Client: The target is the UPF0029 domain-containing protein from Listeria: MERILATLVSFTISYSQLGKFENALAQKNYSIADKQFTDIVTLSVFVDEDNIDSFLAWMTEVSNGQVHCTLGEKKIL

The starting minibinder is: NNLEEQVLEMVKEALKDVDPEIRKKAEKQLIKAAKAIVRPYEKGEITLSQALDITKEQGAFILRKLGYKGVKEVEKKFDKLIKEVEKRNQ

Modelled complex:
Amino acid sequence: MERILATLVSFTISYSQLGKFENALAQKNYSIADKQFTDIVTLSVFVDEDNIDSFLAWMTEVSNGQVHCTLGEKKIL
Amino acid sequence: NNLEEQVLEMVKEALKDVDPEIRKKAEKQLIKAAKAIVRPYEKGEITLSQALDITKEQGAFILRKLGYKGVKEVEKKFDKLIKEVEKRNQ
């Protein structure tokens, strides 16, 4: 069984954007690890280390530069 | 007041037949989320239907994370209850 090092990547979006991002993440086979609902929506996703740079670039593209990701704790999945 | 109370009642009713231990955890988490989700509707950011659907999907998400196997039945209860809330608020 291969062990994969992943980083928790978190970002915020508006409530009106939630469906778009959930669909986009699902299409890329990312499972949402956490959702926090305040005045905005915070989503957190584990991204394997080899794909972090491409994930960040993709998030910039999907959001037209409006979504900024925060890198959090690393974990072996 | 009025919509928030209806949404909290909807959450409790949708989860009422869930195993008590799982229900306590899921209800606590979902009530907190539902109170937050109602506010963007009140601000005009999303529609009533969107707010109710987000609440339902969060309920399903929480239950799946807790390992509950009956999530599809809970979703059906949410669908019925959502229609009732929508009718009351036209």
């Amino acid at each position: 069984m291969e062990r994969i090092l992943a980083t928790l990547v978190s970002f915020t979006i508006s409530y009106s954007q939630l469906g778009k991002f959930e669909n986009a993440l699902a299409q890329k086979n990312y499972s949402i690890a956490d959702k926090q609902f305040t005045d905005i929506v915070t989503l957190s996703v584990f991204v394997d280390e080899d794909n972090i740079d491409s994930f960040l670039a993709w998030m910039t593209e999907v959001s037209n530069g409006q979504v900024h990701c925060t890198l959090g704790e690393k974990k072996i999945l | 007041n009025n919509l928030e109370e209806q949404v909290l009642e909807m959450v409790k009713e949708a989860l009422k037949d869930v195993d008590p231990e799982i229900r306590k955890k899921a209800e606590k988490q979902l009530i907190k989320a539902a109170k937050a989700i109602v506010r963007p509707y009140e601000k005009g950011e999303i529609t009533l239907s969107q707010a109710l659907d987000i609440t339902k999907e969060q309920g399903a998400f929480i239950l799946r994370k807790l390992g509950y196997k009956g999530v599809k039945e809970v979703e059906k209860k949410f669908d019925k209850l959502i229609k009732e809330v929508e009718k009351r608020n036209q």

Consultant: All structures and outcomes here are model predictions, untested by experiment.

Client: What does the binder swap A36->P do?

Consultant: It is predicted to diminish binding greatly. A36, in helix 2, rests against target F37 and T38, and the variant has no reliable bound position. Proline probably distorts the helix at this contact.

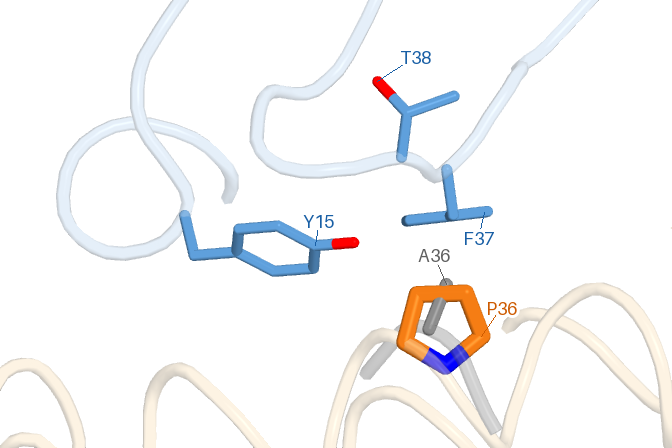
A36->P, with the old side chain gray, the new one orange, and target Y15, F37 and T38 blue. Each close-up shows one of several predicted models, with close polar atoms joined by dashes; the description keeps to bonds found in a majority of the models.

Client: And K24->E + Q58->N?

Consultant: This pair is predicted to boost binding and becomes the running best. Position 24, in helix 2, has no lasting target contact either way, while the shorter amide at 58, in helix 3, still meets target F37. Binder A33 gains contact with target F37, and binder F61 with target I32. The fit may be closer, though neither swap is tested alone.

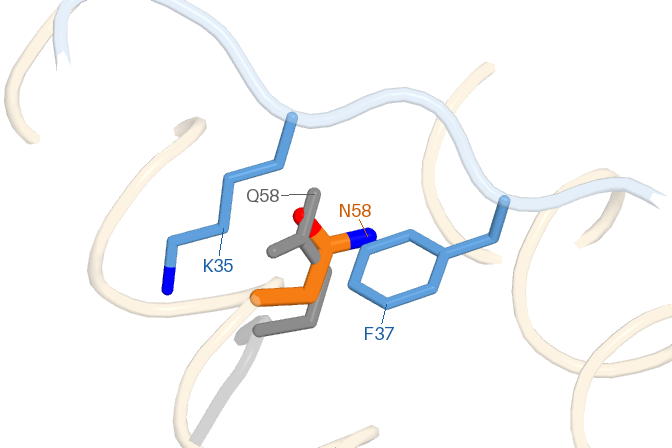
Q58->N beside target K35 and F37.

Client: What about A36->L + E57->D?

Consultant: Predicted binding diminishes sharply, with no convincing docking. Binder E57, in helix 3, only grazes target K35, so I suspect leucine crowding target F37 and T38, but either swap could contribute.

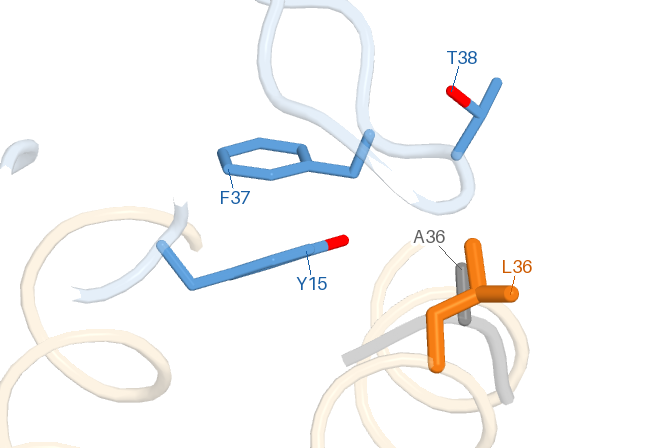
A36->L with target Y15, F37 and T38.

Client: And A36->L + I46->V?

Consultant: This too is predicted to diminish binding greatly. The binder's loop residue I46 lies against target Y15 and S16, and the variant cannot be placed reliably. Valine may shorten that reach, although the recurring leucine suggests limited room at 36.

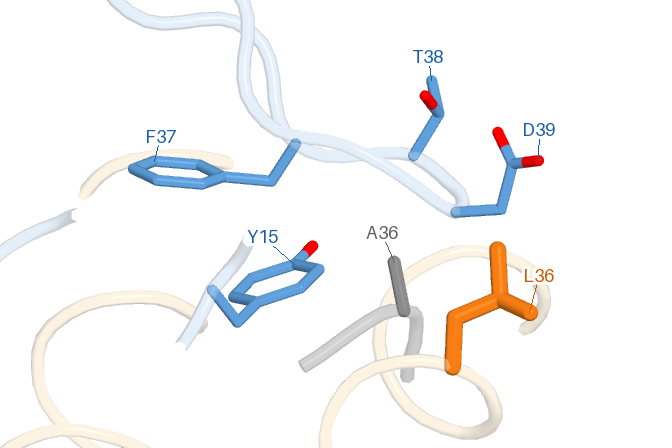
A36->L among target Y15, F37, T38 and D39.

Client: How does N1->M + P20->D fare?

Consultant: Binding is predicted to stay about level, so neither swap is kept. The binder's first residue and position 20 in helix 2 make no persistent target contact before or after.

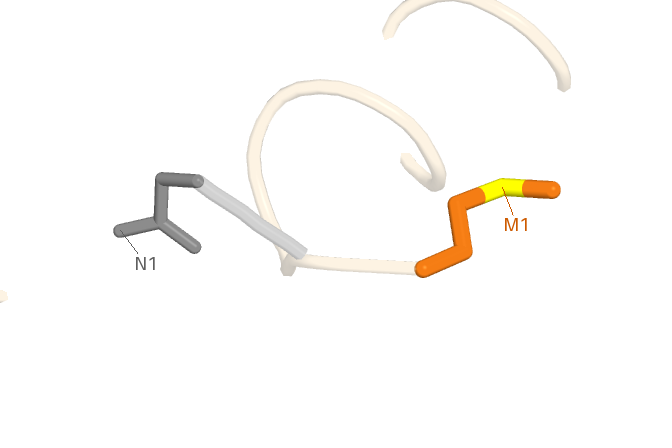
N1->M, with the old binder overlaid on the new pose and no target residue near enough to draw.

Client: What happens with E45->P + F61->M?

Consultant: Binding is expected to diminish greatly. Binder E45, in the loop, hydrogen-bonds to the backbone of target Y15 and S16, while binder F61, in helix 3, covers target I32, D34 and K35. No dependable complex emerges, plausibly because the carboxylate and the ring are both gone.

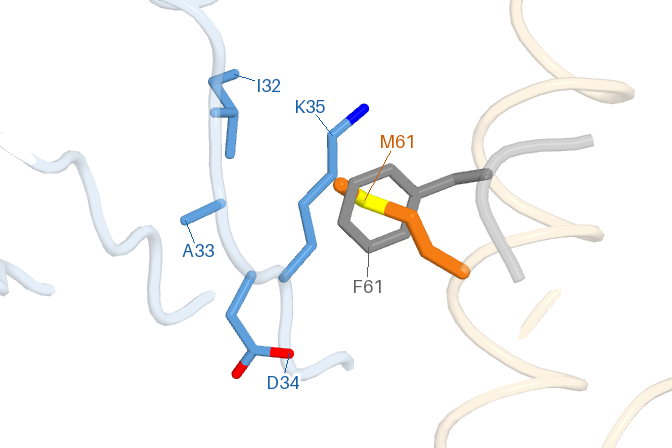
F61->M with target I32, A33, D34 and K35.

Client: And E45->W + I54->W?

Consultant: The pair is predicted to diminish binding severely. Binder I54, in helix 3, nestles against target L18 and F37, where tryptophan may be too bulky. The loop also loses its hydrogen-bonding glutamate, so the uncertain docking cannot be pinned on one swap.

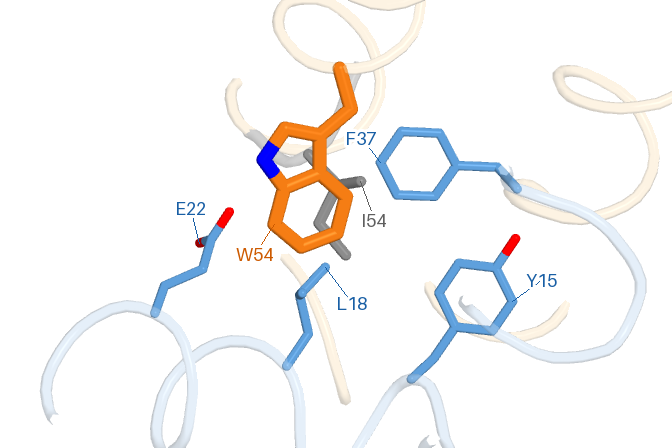
I54->W near target Y15, L18, E22 and F37.

Client: What does E45->L do alone?

Consultant: By itself it greatly diminishes predicted binding, leaving no trustworthy pose. Leucine's side chain cannot hydrogen-bond to the backbone of target Y15 and S16, which suggests that polarity matters here.

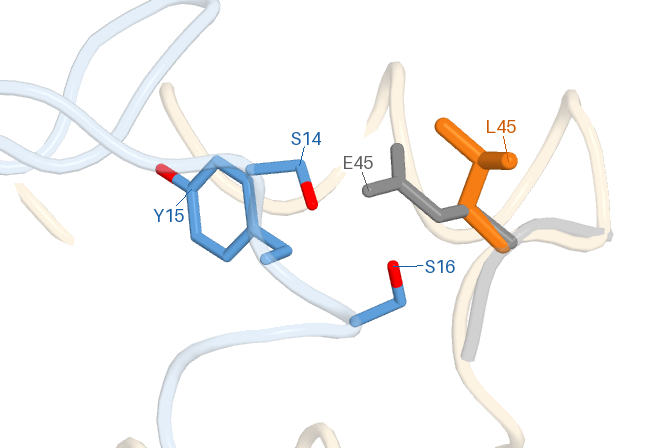
E45->L overlaid on the earlier design's pose, with target S14, Y15 and S16.

Client: How about A36->G + E45->D?

Consultant: That is predicted to diminish binding. Glycine only brushes target Y15, F37 and T38, and aspartate holds no steady contact in place of the hydrogen bonds. Each residue is one carbon smaller, and both seem to fall short.

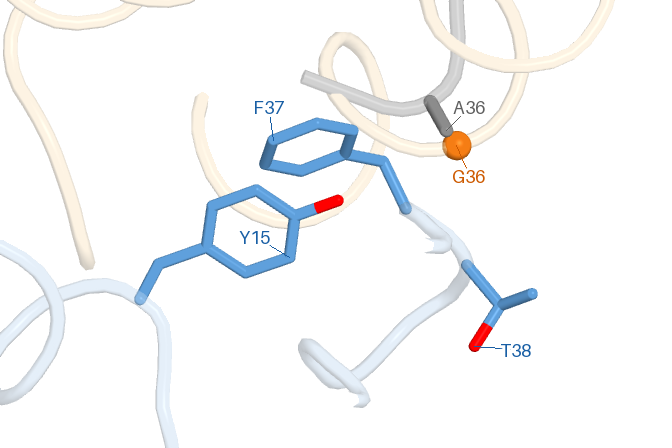
A36->G beside target Y15, F37 and T38.

Client: And A33->V + K65->E?

Consultant: Modelled binding diminishes greatly, and the binder's placement becomes uncertain. Binder K65, in helix 3, hydrogen-bonds to the backbone of target A33 and forms a salt bridge with target D34, which glutamate would likely repel. Valine replacing the binder's own A33, in helix 2, may also crowd target F37.

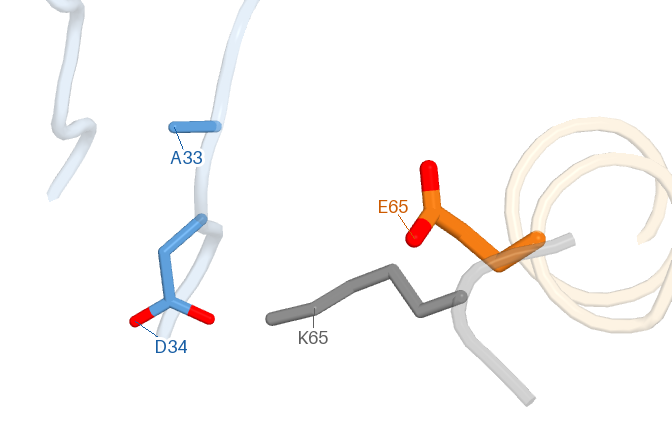
K65->E with target A33 and D34.

Client: What does A36->V do?

Consultant: This single swap is predicted to diminish binding greatly. Where alanine fits against target F37 and T38, the valine variant finds no credible way to dock. Two extra methyl groups are probably too much for this space, and valine's branched side chain is also less suited to a helix.

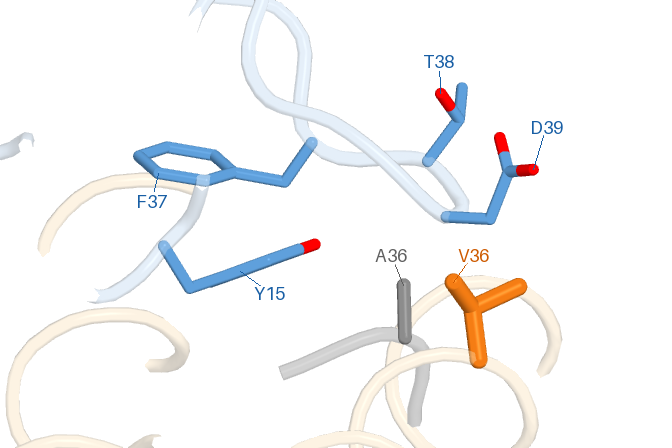
A36->V with target Y15, F37, T38 and D39.

Client: What about A33->G in the binder?

Consultant: It is predicted to diminish binding steeply. Position 33 loses its contact with target F37, as does binder I37. Alanine's methyl apparently helps seat that ring, and glycine may also loosen the helix.

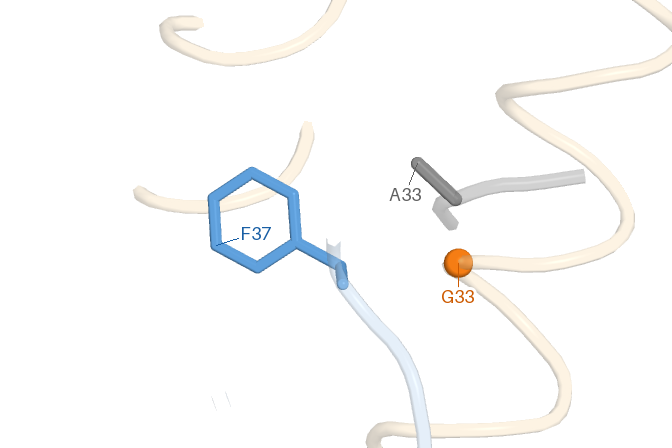
Binder A33->G next to target F37.

Client: And N58->L + F61->R?

Consultant: Together they greatly diminish predicted binding. Leucine still touches target F37, but binder A33, A36 and I37 all lose it. Arginine trades the ring's packing for a hydrogen bond to target A33's backbone and puts positive charge near target K35. Binder E57 gains a salt bridge to that lysine but approaches the like-charged target E22. The new polar contacts seem poor compensation.

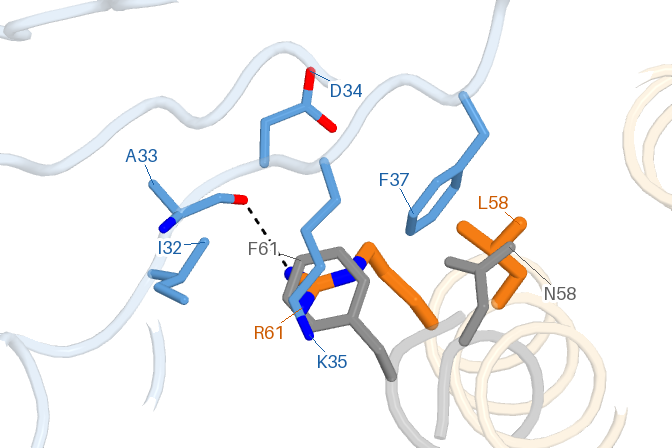
N58->L + F61->R with target I32, A33, D34, K35 and F37.

Client: What does P40->A do?

Consultant: This swap is predicted to boost binding and joins the running best. Like proline, alanine sits against target Y15, while binder E45 loses its hydrogen bond to that residue. The contacts don't explain the gain, though alanine may suit helix 2 better.

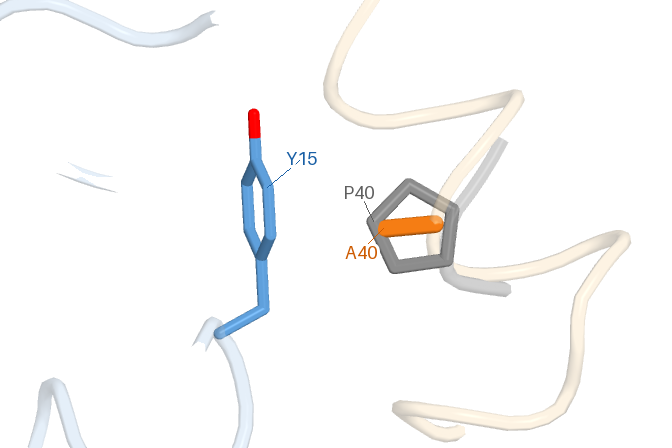
P40->A beside target Y15.

Client: How does A40->L + I54->E fare?

Consultant: Predicted binding diminishes greatly. Leucine reaches target S16 as well as Y15, while glutamate keeps target L18, loses target F37 and brings negative charge near target E22. The binder shifts: its A36 leaves target F37 and T38 for Y15, and its I37 loses target Y15. Binder N58 now hydrogen-bonds to target K35, and binder I62 meets target F37. Extra bulk, charge repulsion or both could drive the displacement.

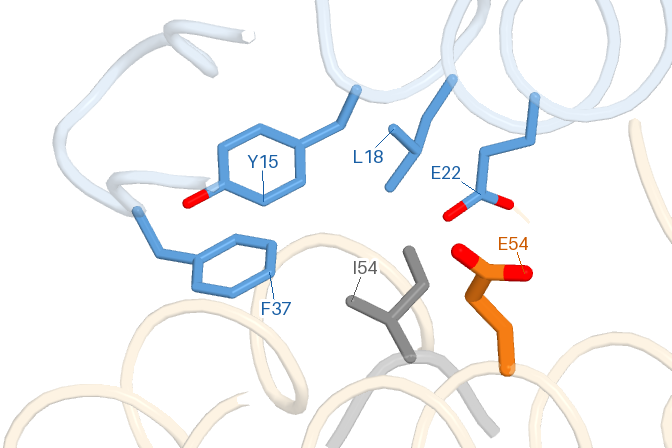
I54->E with target Y15, L18, E22 and F37.

Client: And E45->Q?

Consultant: It is predicted to leave binding essentially unchanged, so E45 stays. In the running best, glutamate now only skims target Y15 and S16, and glutamine does likewise while also grazing target D39. Length and polarity may matter more here than charge.

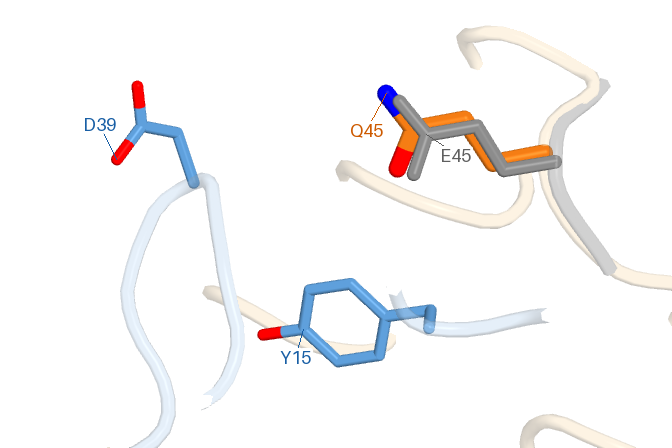
E45->Q near target Y15 and D39.

Client: What about K43->M + I46->L?

Consultant: This variant is predicted to diminish binding. Methionine, in helix 2, gives up lysine's faint contact with target D39. Leucine still lies against target Y15, but binder I37 loses that ring. Either the lost positive charge or the altered branching in the loop could be responsible.

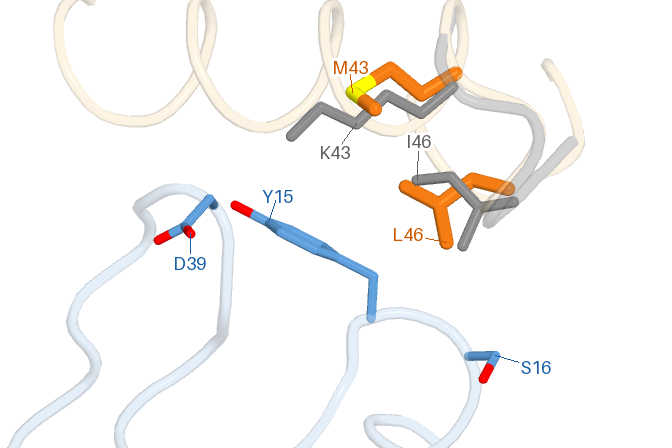
K43->M + I46->L with target Y15, S16 and D39.

Client: And I46->M alone?

Consultant: Binding is predicted to diminish sharply. Methionine touches target Y15 just as isoleucine does, so the contacts leave the drop unexplained. Perhaps the stiffer, branched isoleucine holds the loop in place better.

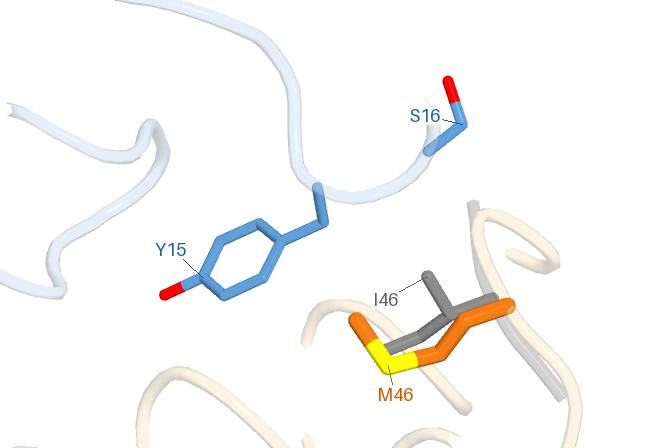
I46->M beside target Y15 and S16.

Client: What happens with K43->E + F61->H?

Consultant: The pair is predicted to diminish binding greatly. Glutamate loses the light touch on target D39. Histidine rests against target K35 and hydrogen-bonds to its backbone, but no longer covers target I32 and D34. Binder A36 trades target F37 and T38 for D39, and binder I37 also loses target F37. Binder I54 gains target Y15, and binder E57 a salt bridge with target K35, but these apparently cannot make up for the lost packing.

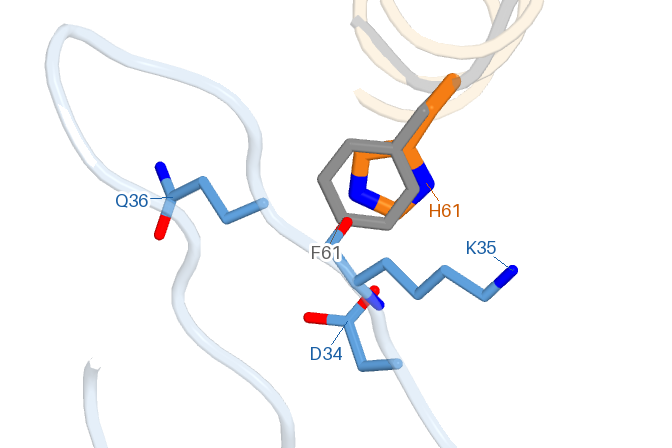
F61->H, with the old binder overlaid on the new pose, beside target D34, K35 and Q36.

Client: Which design is best overall?

Consultant: The one carrying K24->E + Q58->N + P40->A, which together are predicted to boost binding greatly over the start, with a confidently modelled interface. Its sequence is: NNLEEQVLEMVKEALKDVDPEIREKAEKQLIKAAKAIVRAYEKGEITLSQALDITKENGAFILRKLGYKGVKEVEKKFDKLIKEVEKRNQ

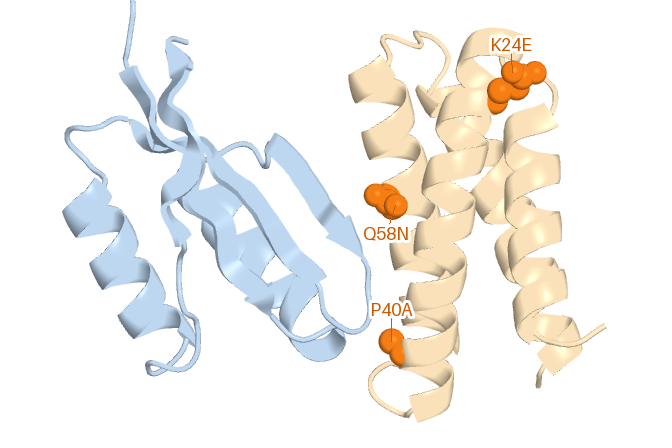
The whole final complex, with the target pale blue, the binder pale orange, and the side chains that differ from the start as orange spheres.

Client: So what does this target want from a binder?

Consultant: The predictions favor a snug, mostly nonpolar fit around two target rings. Binder A33, A36, I37, I54 and N58 surround target F37, with I54 also reaching target L18, while binder I37, A40 and I46 meet target Y15. Alanine is favored at 33, 36 and 40, isoleucine at 46 and 54, and probably a short amide at 58. Alongside, the favored design lays an aromatic F61 across target I32, D34 and K35, pairs a positive K65 with target D34, and keeps a long polar side chain at 45, where glutamine does about as well as glutamate.

They argue against bulk or proline at binder position 36, glycine at 33, leucine at 45 and methionine at 46. Bulk or charge at 54, replacing F61 and reversing the charge at 65 also look unfavorable, though that evidence comes only from paired swaps. New polar contacts do not appear worth loosening the fit around target F37.